# Reshaping a minibinder against a bacterial FHA domain protein

The target is a bacterial protein containing a forkhead-associated (FHA) domain; the sequence used here may represent just one domain of it.

Target sequence: MQAGSIRVERVRQGAEMKILQDYIGACLKMSRQDFCSRNPDAVFIQLATTSRMFQSSYGTRLSRGRKEVPLASSVIREGQRLRVHALKQRRPGPAGTVRVGRSSENDLVVDDDTVSTRHAVLLRDVNSTVIMVRDLGSTNGTWINGERVVAGKATVLFDGDLVAFGDAVFLFFYPEGLFDVVRASFDVEG

The binding site spans helices, strands and loops. It mixes hydrophobic target residues, such as L47, L82, F158 and L171, with polar and acidic ones, such as N145, E147, D159 and D161. The binder has 64 residues and forms two helices joined by a loop.

Starting binder: MSEEEREELKKKLEEYIELYMKLQKELRKEREGSGEPPSESAPSSSDIAEIAAAIIAIAALLSQ

All structures and binding changes described here are computed from modelled interfaces rather than measured. Each design makes replacements in the current lead, the best binder so far, and is compared with it.

## 1. A59I + L61R

With A59I + L61R in helix 2, predicted binding is essentially unchanged. Although the pose shifts, isoleucine meets target L47 as alanine did, and arginine takes over leucine's contact with target E78 without forming a salt bridge. The starting binder remains the current lead.

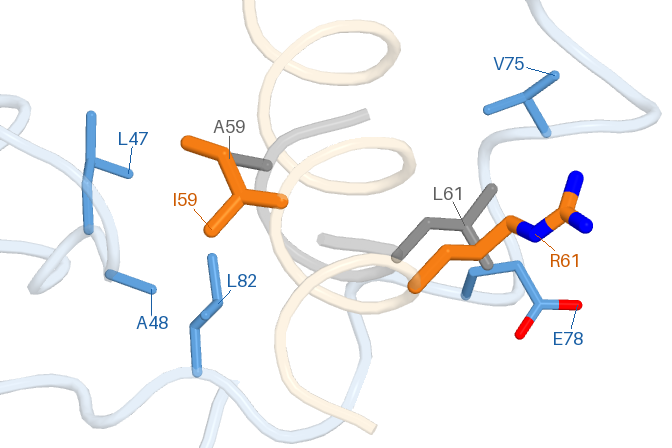
A59I + L61R near target L47, E78 and L82, with old side chains in gray, new ones in orange and target residues in blue. Each close-up shows one of several predicted models, with close polar atoms joined by dashes; only those that persist from model to model count as bonds in the text.

## 2. P43T

The loop replacement P43T is strongly favored by the calculation. Proline has no consistent partner, whereas threonine rests against target D180 and V181. The binder also repositions, bringing its P38 against target V130, V156 and F158, while its L61 leaves target E78. Removing proline's backbone constraint may let the loop settle onto the surface. P43T is carried forward.

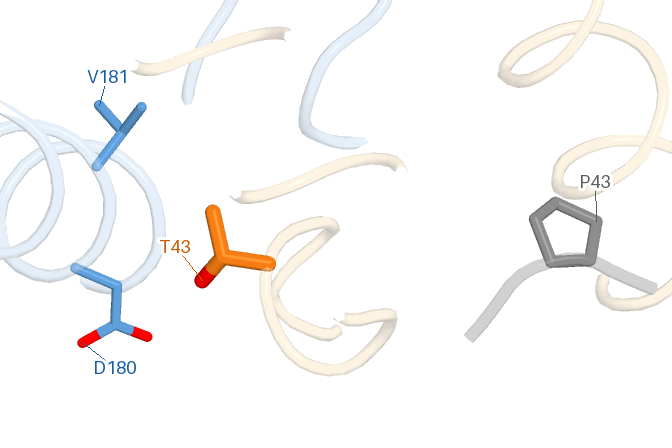
P43T beside target D180 and V181, with the old binder superimposed on the new pose.

## 3. K10R + A59S

K10R + A59S, one replacement in each helix, outperforms the current lead in silico. As the pose shifts, binder position 10 trades target A72 and S73 for T50. Serine 59 keeps alanine's contact with target L82, reaches target L47 and A48, and hydrogen-bonds to the A48 backbone.

A small hydroxyl can satisfy an exposed backbone group even among hydrophobic side chains, which may help here. Neither replacement is tested alone, however, so the credit cannot be divided. Both are kept.

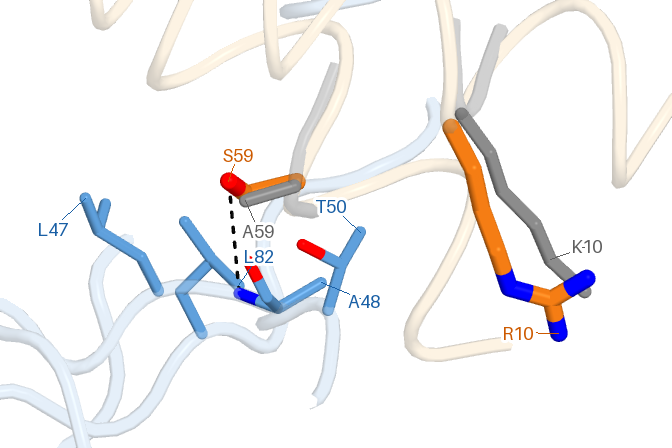
K10R + A59S with target L47, A48, T50 and L82, the old binder overlaid on the new pose.

## 4. M21Q

M21Q, in helix 1, performs about as well as the current lead in silico. Methionine touches target F54, Y58, N145 and L162; the more polar glutamine keeps only the last two. The aromatic contacts therefore seem dispensable. The current lead stands.

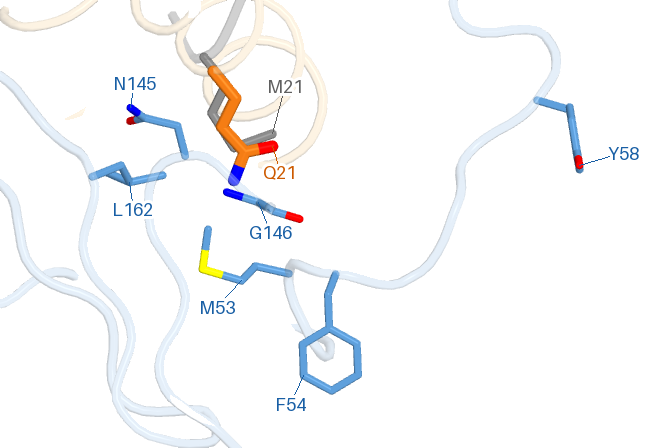
M21Q among target F54, Y58, N145 and L162.

## 5. S39T

The calculation is indifferent to S39T in the loop. Serine and threonine both lie against target Y174, and the added methyl group finds no new partner. The replacement is not kept.

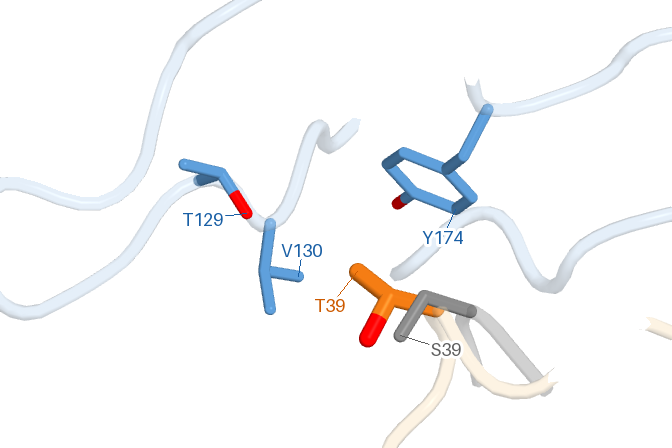
S39T near target T129, V130 and Y174.

## 6. P38F

P38F, also in the loop, is expected to reduce affinity sharply. Proline fits against target V130, V156 and F158 while its backbone hydrogen-bonds to that of target D159. Phenylalanine instead touches target D159 and Y174 in a shifted pose, and both binder positions 38 and 42 lose their backbone hydrogen bonds to D159.

Binder P37 picks up target V130 and F158, apparently without compensating. The compact, rigid ring at position 38 probably holds the loop in register, and it stays.

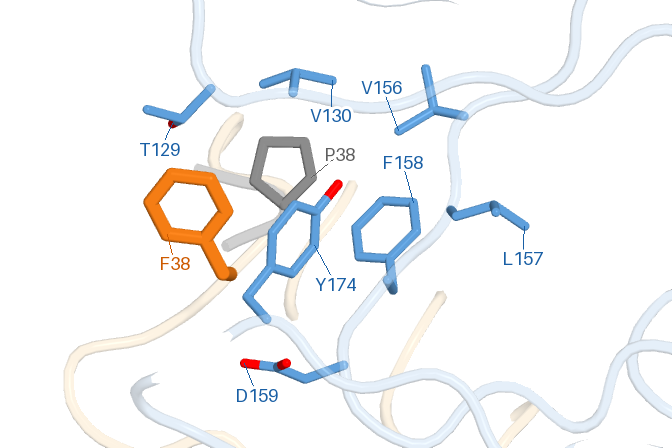
P38F with target V130, V156, F158, D159 and Y174.

## 7. S63L

Predicted binding holds steady with S63L, at the end of helix 2. Serine only grazes target A48 and L82. Leucine makes fuller contact with L82, which binder I56 now also reaches, but this extra packing seems to count for little. The current lead is retained.

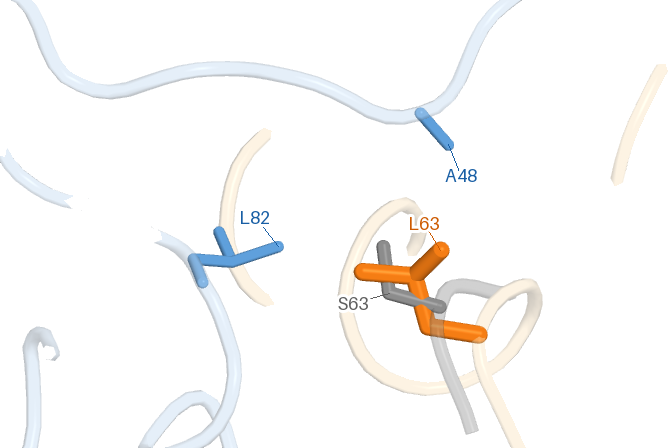
S63L beside target A48 and L82.

## 8. Y20L + Q24T

The helix 1 pair Y20L + Q24T is heavily disfavored by the calculation. Tyrosine lies against target G160 and L171 and hydrogen-bonds to the G160 backbone; leucine only touches target L162. Glutamine hydrogen-bonds to target D161 and the D159 backbone, whereas the shorter threonine bonds to target N145.

The pose shifts, and binder P38 and S41 lose hydrogen bonds too. The pair probably dismantles a connected polar network, though each replacement's share is unknown. Both are discarded.

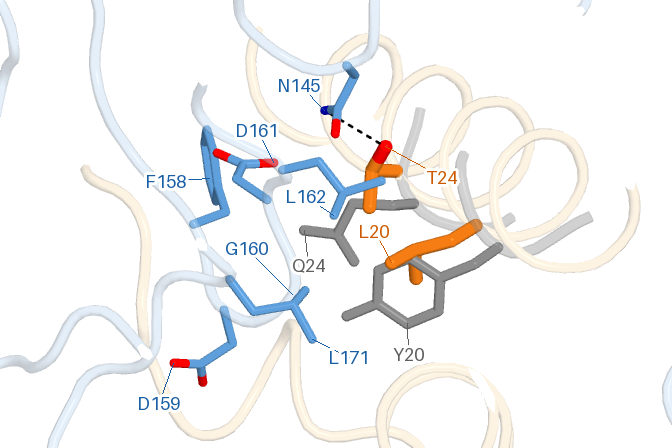
Y20L + Q24T facing target N145, D159, G160, D161, L162 and L171.

## 9. E14K

E14K, a charge reversal in helix 1, leaves predicted binding about the same. Glutamate hydrogen-bonds to target T50, while lysine leans on target M53, and binder I17 gains contact with target L162. Neither charge appears to be preferred here, and E14 remains in the current lead.

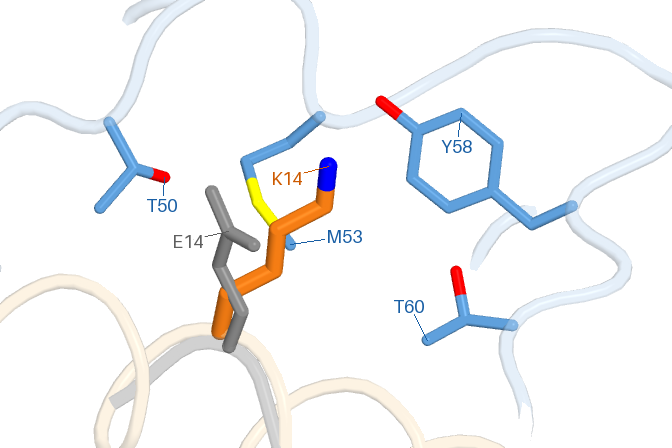
E14K near target T50 and M53.

## 10. R28E

R28E, further along helix 1, underperforms by a wide margin in silico. Arginine forms a salt bridge with target D161, hydrogen-bonds to the target V156 backbone and lies against target F158. Glutamate exchanges these for a hydrogen bond to target N145 and puts negative charge near target E147 and D161.

In the shifted pose, binder Q24 also loses its bonds to target D159 and D161. Lost attraction and new repulsion are the likely causes, and the replacement is dropped.

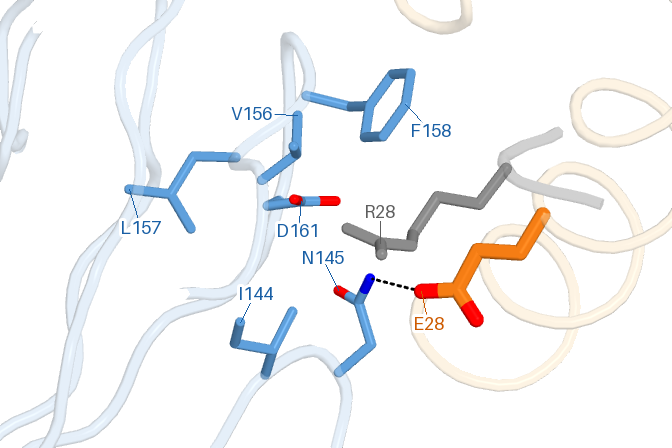
R28E with target N145, V156, F158 and D161.

## 11. R10E + A60I

R10E + A60I is expected to leave affinity much as it is. In helix 1, position 10 touches target T50 with either charge. In helix 2, alanine 60 meets target G79 and L82, while isoleucine spreads across target L20, V75, Q80, L82 and F186. The contacts do not explain why this broader packing brings no gain; the two replacements could offset each other. Neither is kept.

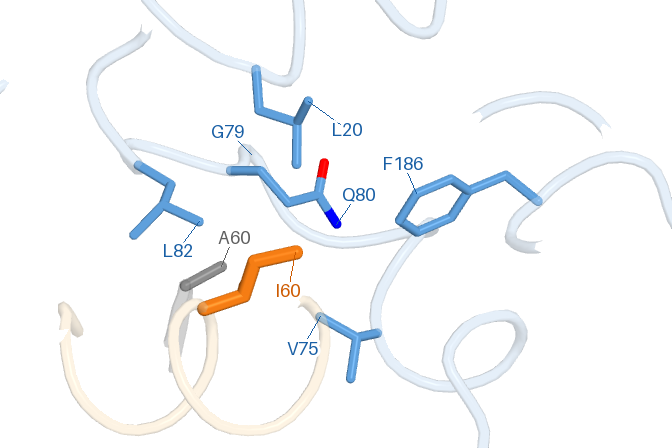
A60I among target L20, V75, Q80, L82 and F186.

## 12. L13G + Y16F

With L13G + Y16F in helix 1, predicted binding is greatly reduced. Leucine rests on target A48, whereas glycine scarcely reaches target M53. Either aromatic ring at position 16 contacts target V69. Farther away, binder P38 and A42 lose their backbone hydrogen bonds to target D159.

Glycine often destabilizes helices, so a loosened scaffold is plausible, but the missing tyrosine hydroxyl could also matter. The current lead stays.

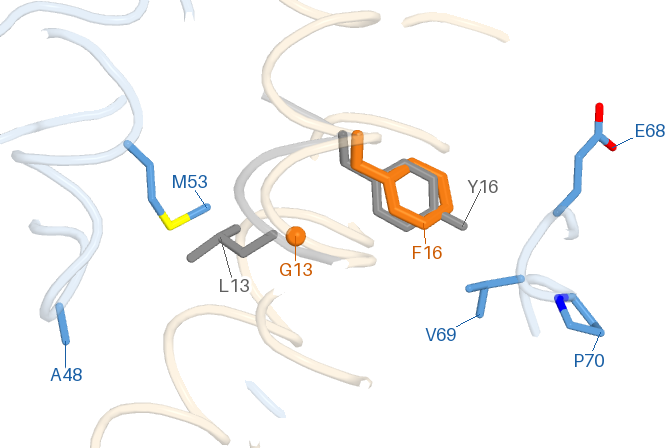
L13G + Y16F near target A48, M53 and V69.

## 13. Y20N + L62V

Y20N + L62V is disfavored by the calculation. In helix 1, asparagine preserves the hydrogen bond to the target G160 backbone, but packs against target L162 in place of G160 and L171. In helix 2, valine loses leucine's contact with target A48. Binder Q24 also gives up its bond to target D161.

A hydrogen bond alone may be no substitute for tyrosine's ring, although L62V could contribute to the decline. Both replacements are set aside.

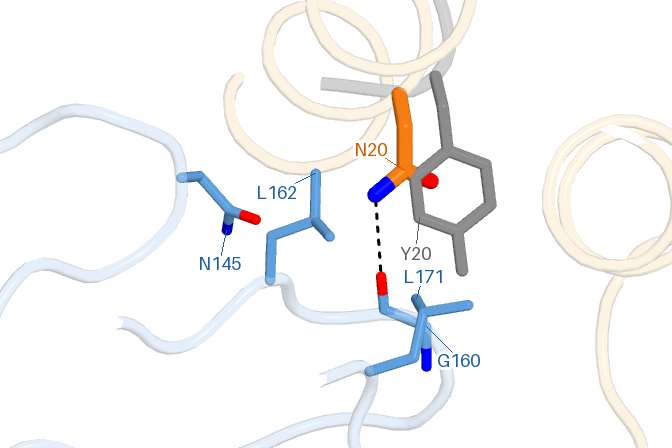
Y20N beside target G160, L162 and L171.

## 14. R28K

R28K in helix 1 roughly matches the current lead in silico. Lysine loses arginine's hydrogen bond to the target V156 backbone but keeps the contact with target F158 and the salt bridge to target D161. Read alongside R28E, this suggests that positive charge on a long side chain matters more than that particular bond. Arginine stays.

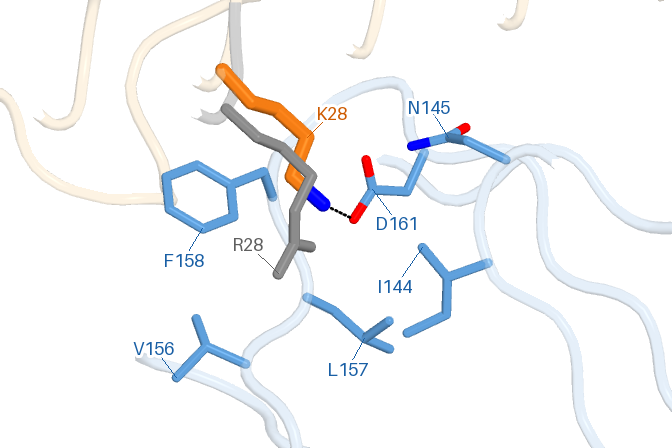
R28K with target V156, F158 and D161.

## 15. E15D

E15D makes no appreciable difference to predicted binding. Neither acid at this helix 1 position engages the target consistently, so shortening the side chain probably costs little. Binder A60 gains contact with target Q80, but the design is not adopted.

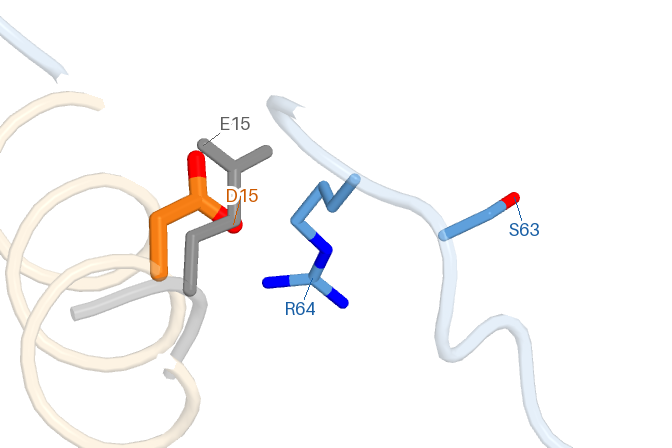
E15D with target S63 and R64.

## 16. M21Q + A42I

M21Q + A42I is expected to enhance affinity. In helix 1, glutamine again lets go of target F54 and Y58 while retaining N145 and L162. In the loop, isoleucine preserves alanine's backbone hydrogen bond to target D159, but its packing moves from that aspartate to target G160, F173 and V181.

Because M21Q alone is neutral in the same background, A42I is the likely source of the gain. Its branched side chain appears to cover a hydrophobic patch beyond alanine's reach. Both replacements enter the current lead.

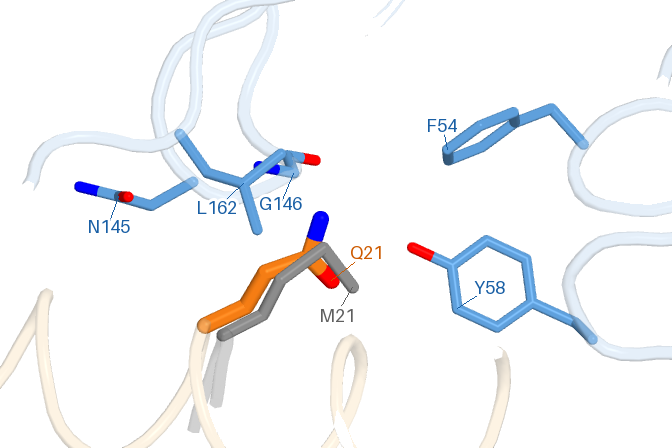
M21Q near target F54, Y58, N145 and L162.

## 17. Y20V + I42R

Y20V + I42R underperforms severely in silico. In helix 1, valine retains target L162 but loses tyrosine's contacts with target G160 and L171, including the hydrogen bond. In the loop, arginine merely brushes target D159, giving up isoleucine's backbone bond and hydrophobic contacts, and the pose shifts.

Valine is probably too short for its site and arginine too polar for its own, but their effects cannot be separated. Neither is carried forward.

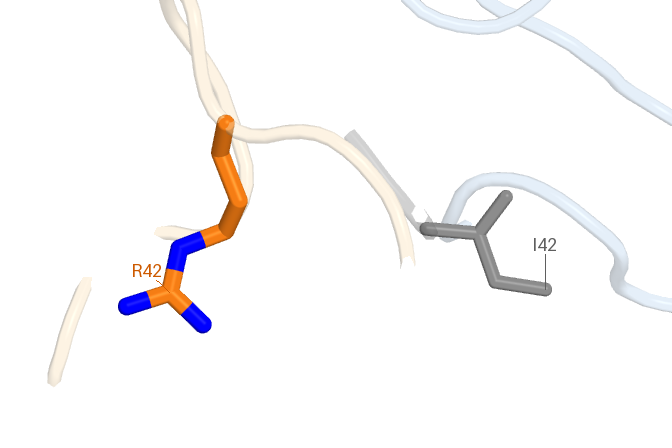
I42R, with the old binder superimposed on the new pose.

## 18. E32I

Predicted binding is effectively unchanged by E32I in helix 1. Both side chains lie against target F158, suggesting that glutamate's carbon stem already supplies the useful contact. The current lead keeps E32.

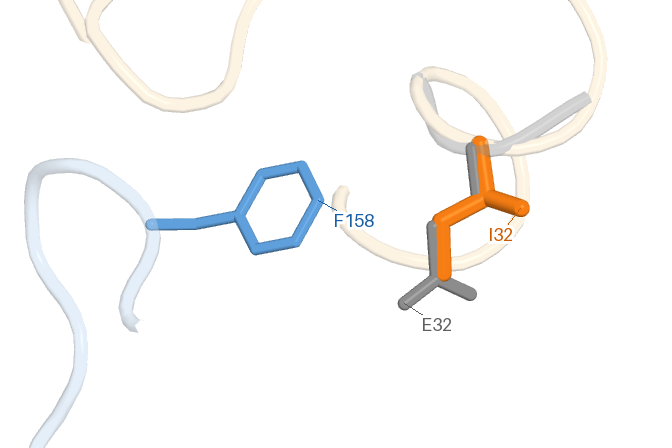
E32I beside target F158.

## The resulting binder

Design 16 is the best overall. It carries K10R + M21Q + A42I + P43T + A59S, its interface is modelled with confidence, and its predicted binding is greatly improved over the start.

Final binder: MSEEEREELRKKLEEYIELYQKLQKELRKEREGSGEPPSESITSSSDIAEIAAAIIAISALLSQ

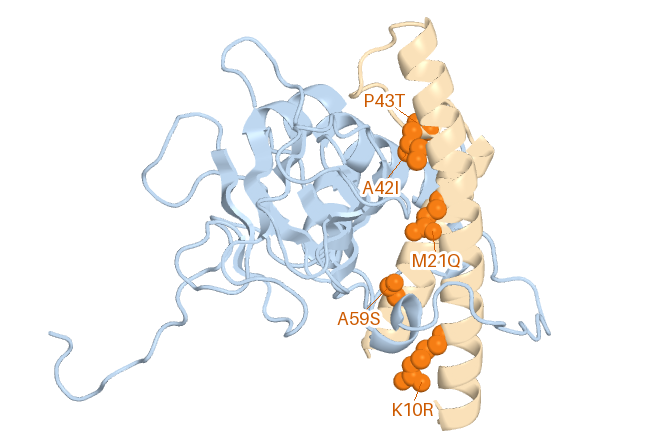
The final complex, with the target in pale blue, the binder in pale orange and side chains that differ from the start as orange spheres.

## What this target wants from a binder

The predictions favor a binder that grips the target segment from V156 to L162 with both helix 1 and the loop. On helix 1, they favor tyrosine at position 20 for packing and a bond to the target backbone, glutamine at 24 for hydrogen bonds to target D159 and D161, and arginine or lysine at 28 to pair with D161. The evidence for positions 20 and 24 comes only from paired replacements.

In the binder loop, the calculation prefers proline at 38, a hydrophobic side chain such as isoleucine at 42, and threonine over proline at 43. Each proline thus has to be judged in its own setting. Helix 2 covers the surface around target L47, A48 and L82, where serine at binder position 59 is favored together with K10R. Designs with extra bulk at binder positions 59, 60 or 63 show no computed gain.

The predictions argue against an acid at binder position 28 and a bulky aromatic at 38. Less certainly, because these replacements come in pairs, they also discourage smaller side chains at 20 and 24, arginine at 42 and glycine at 13.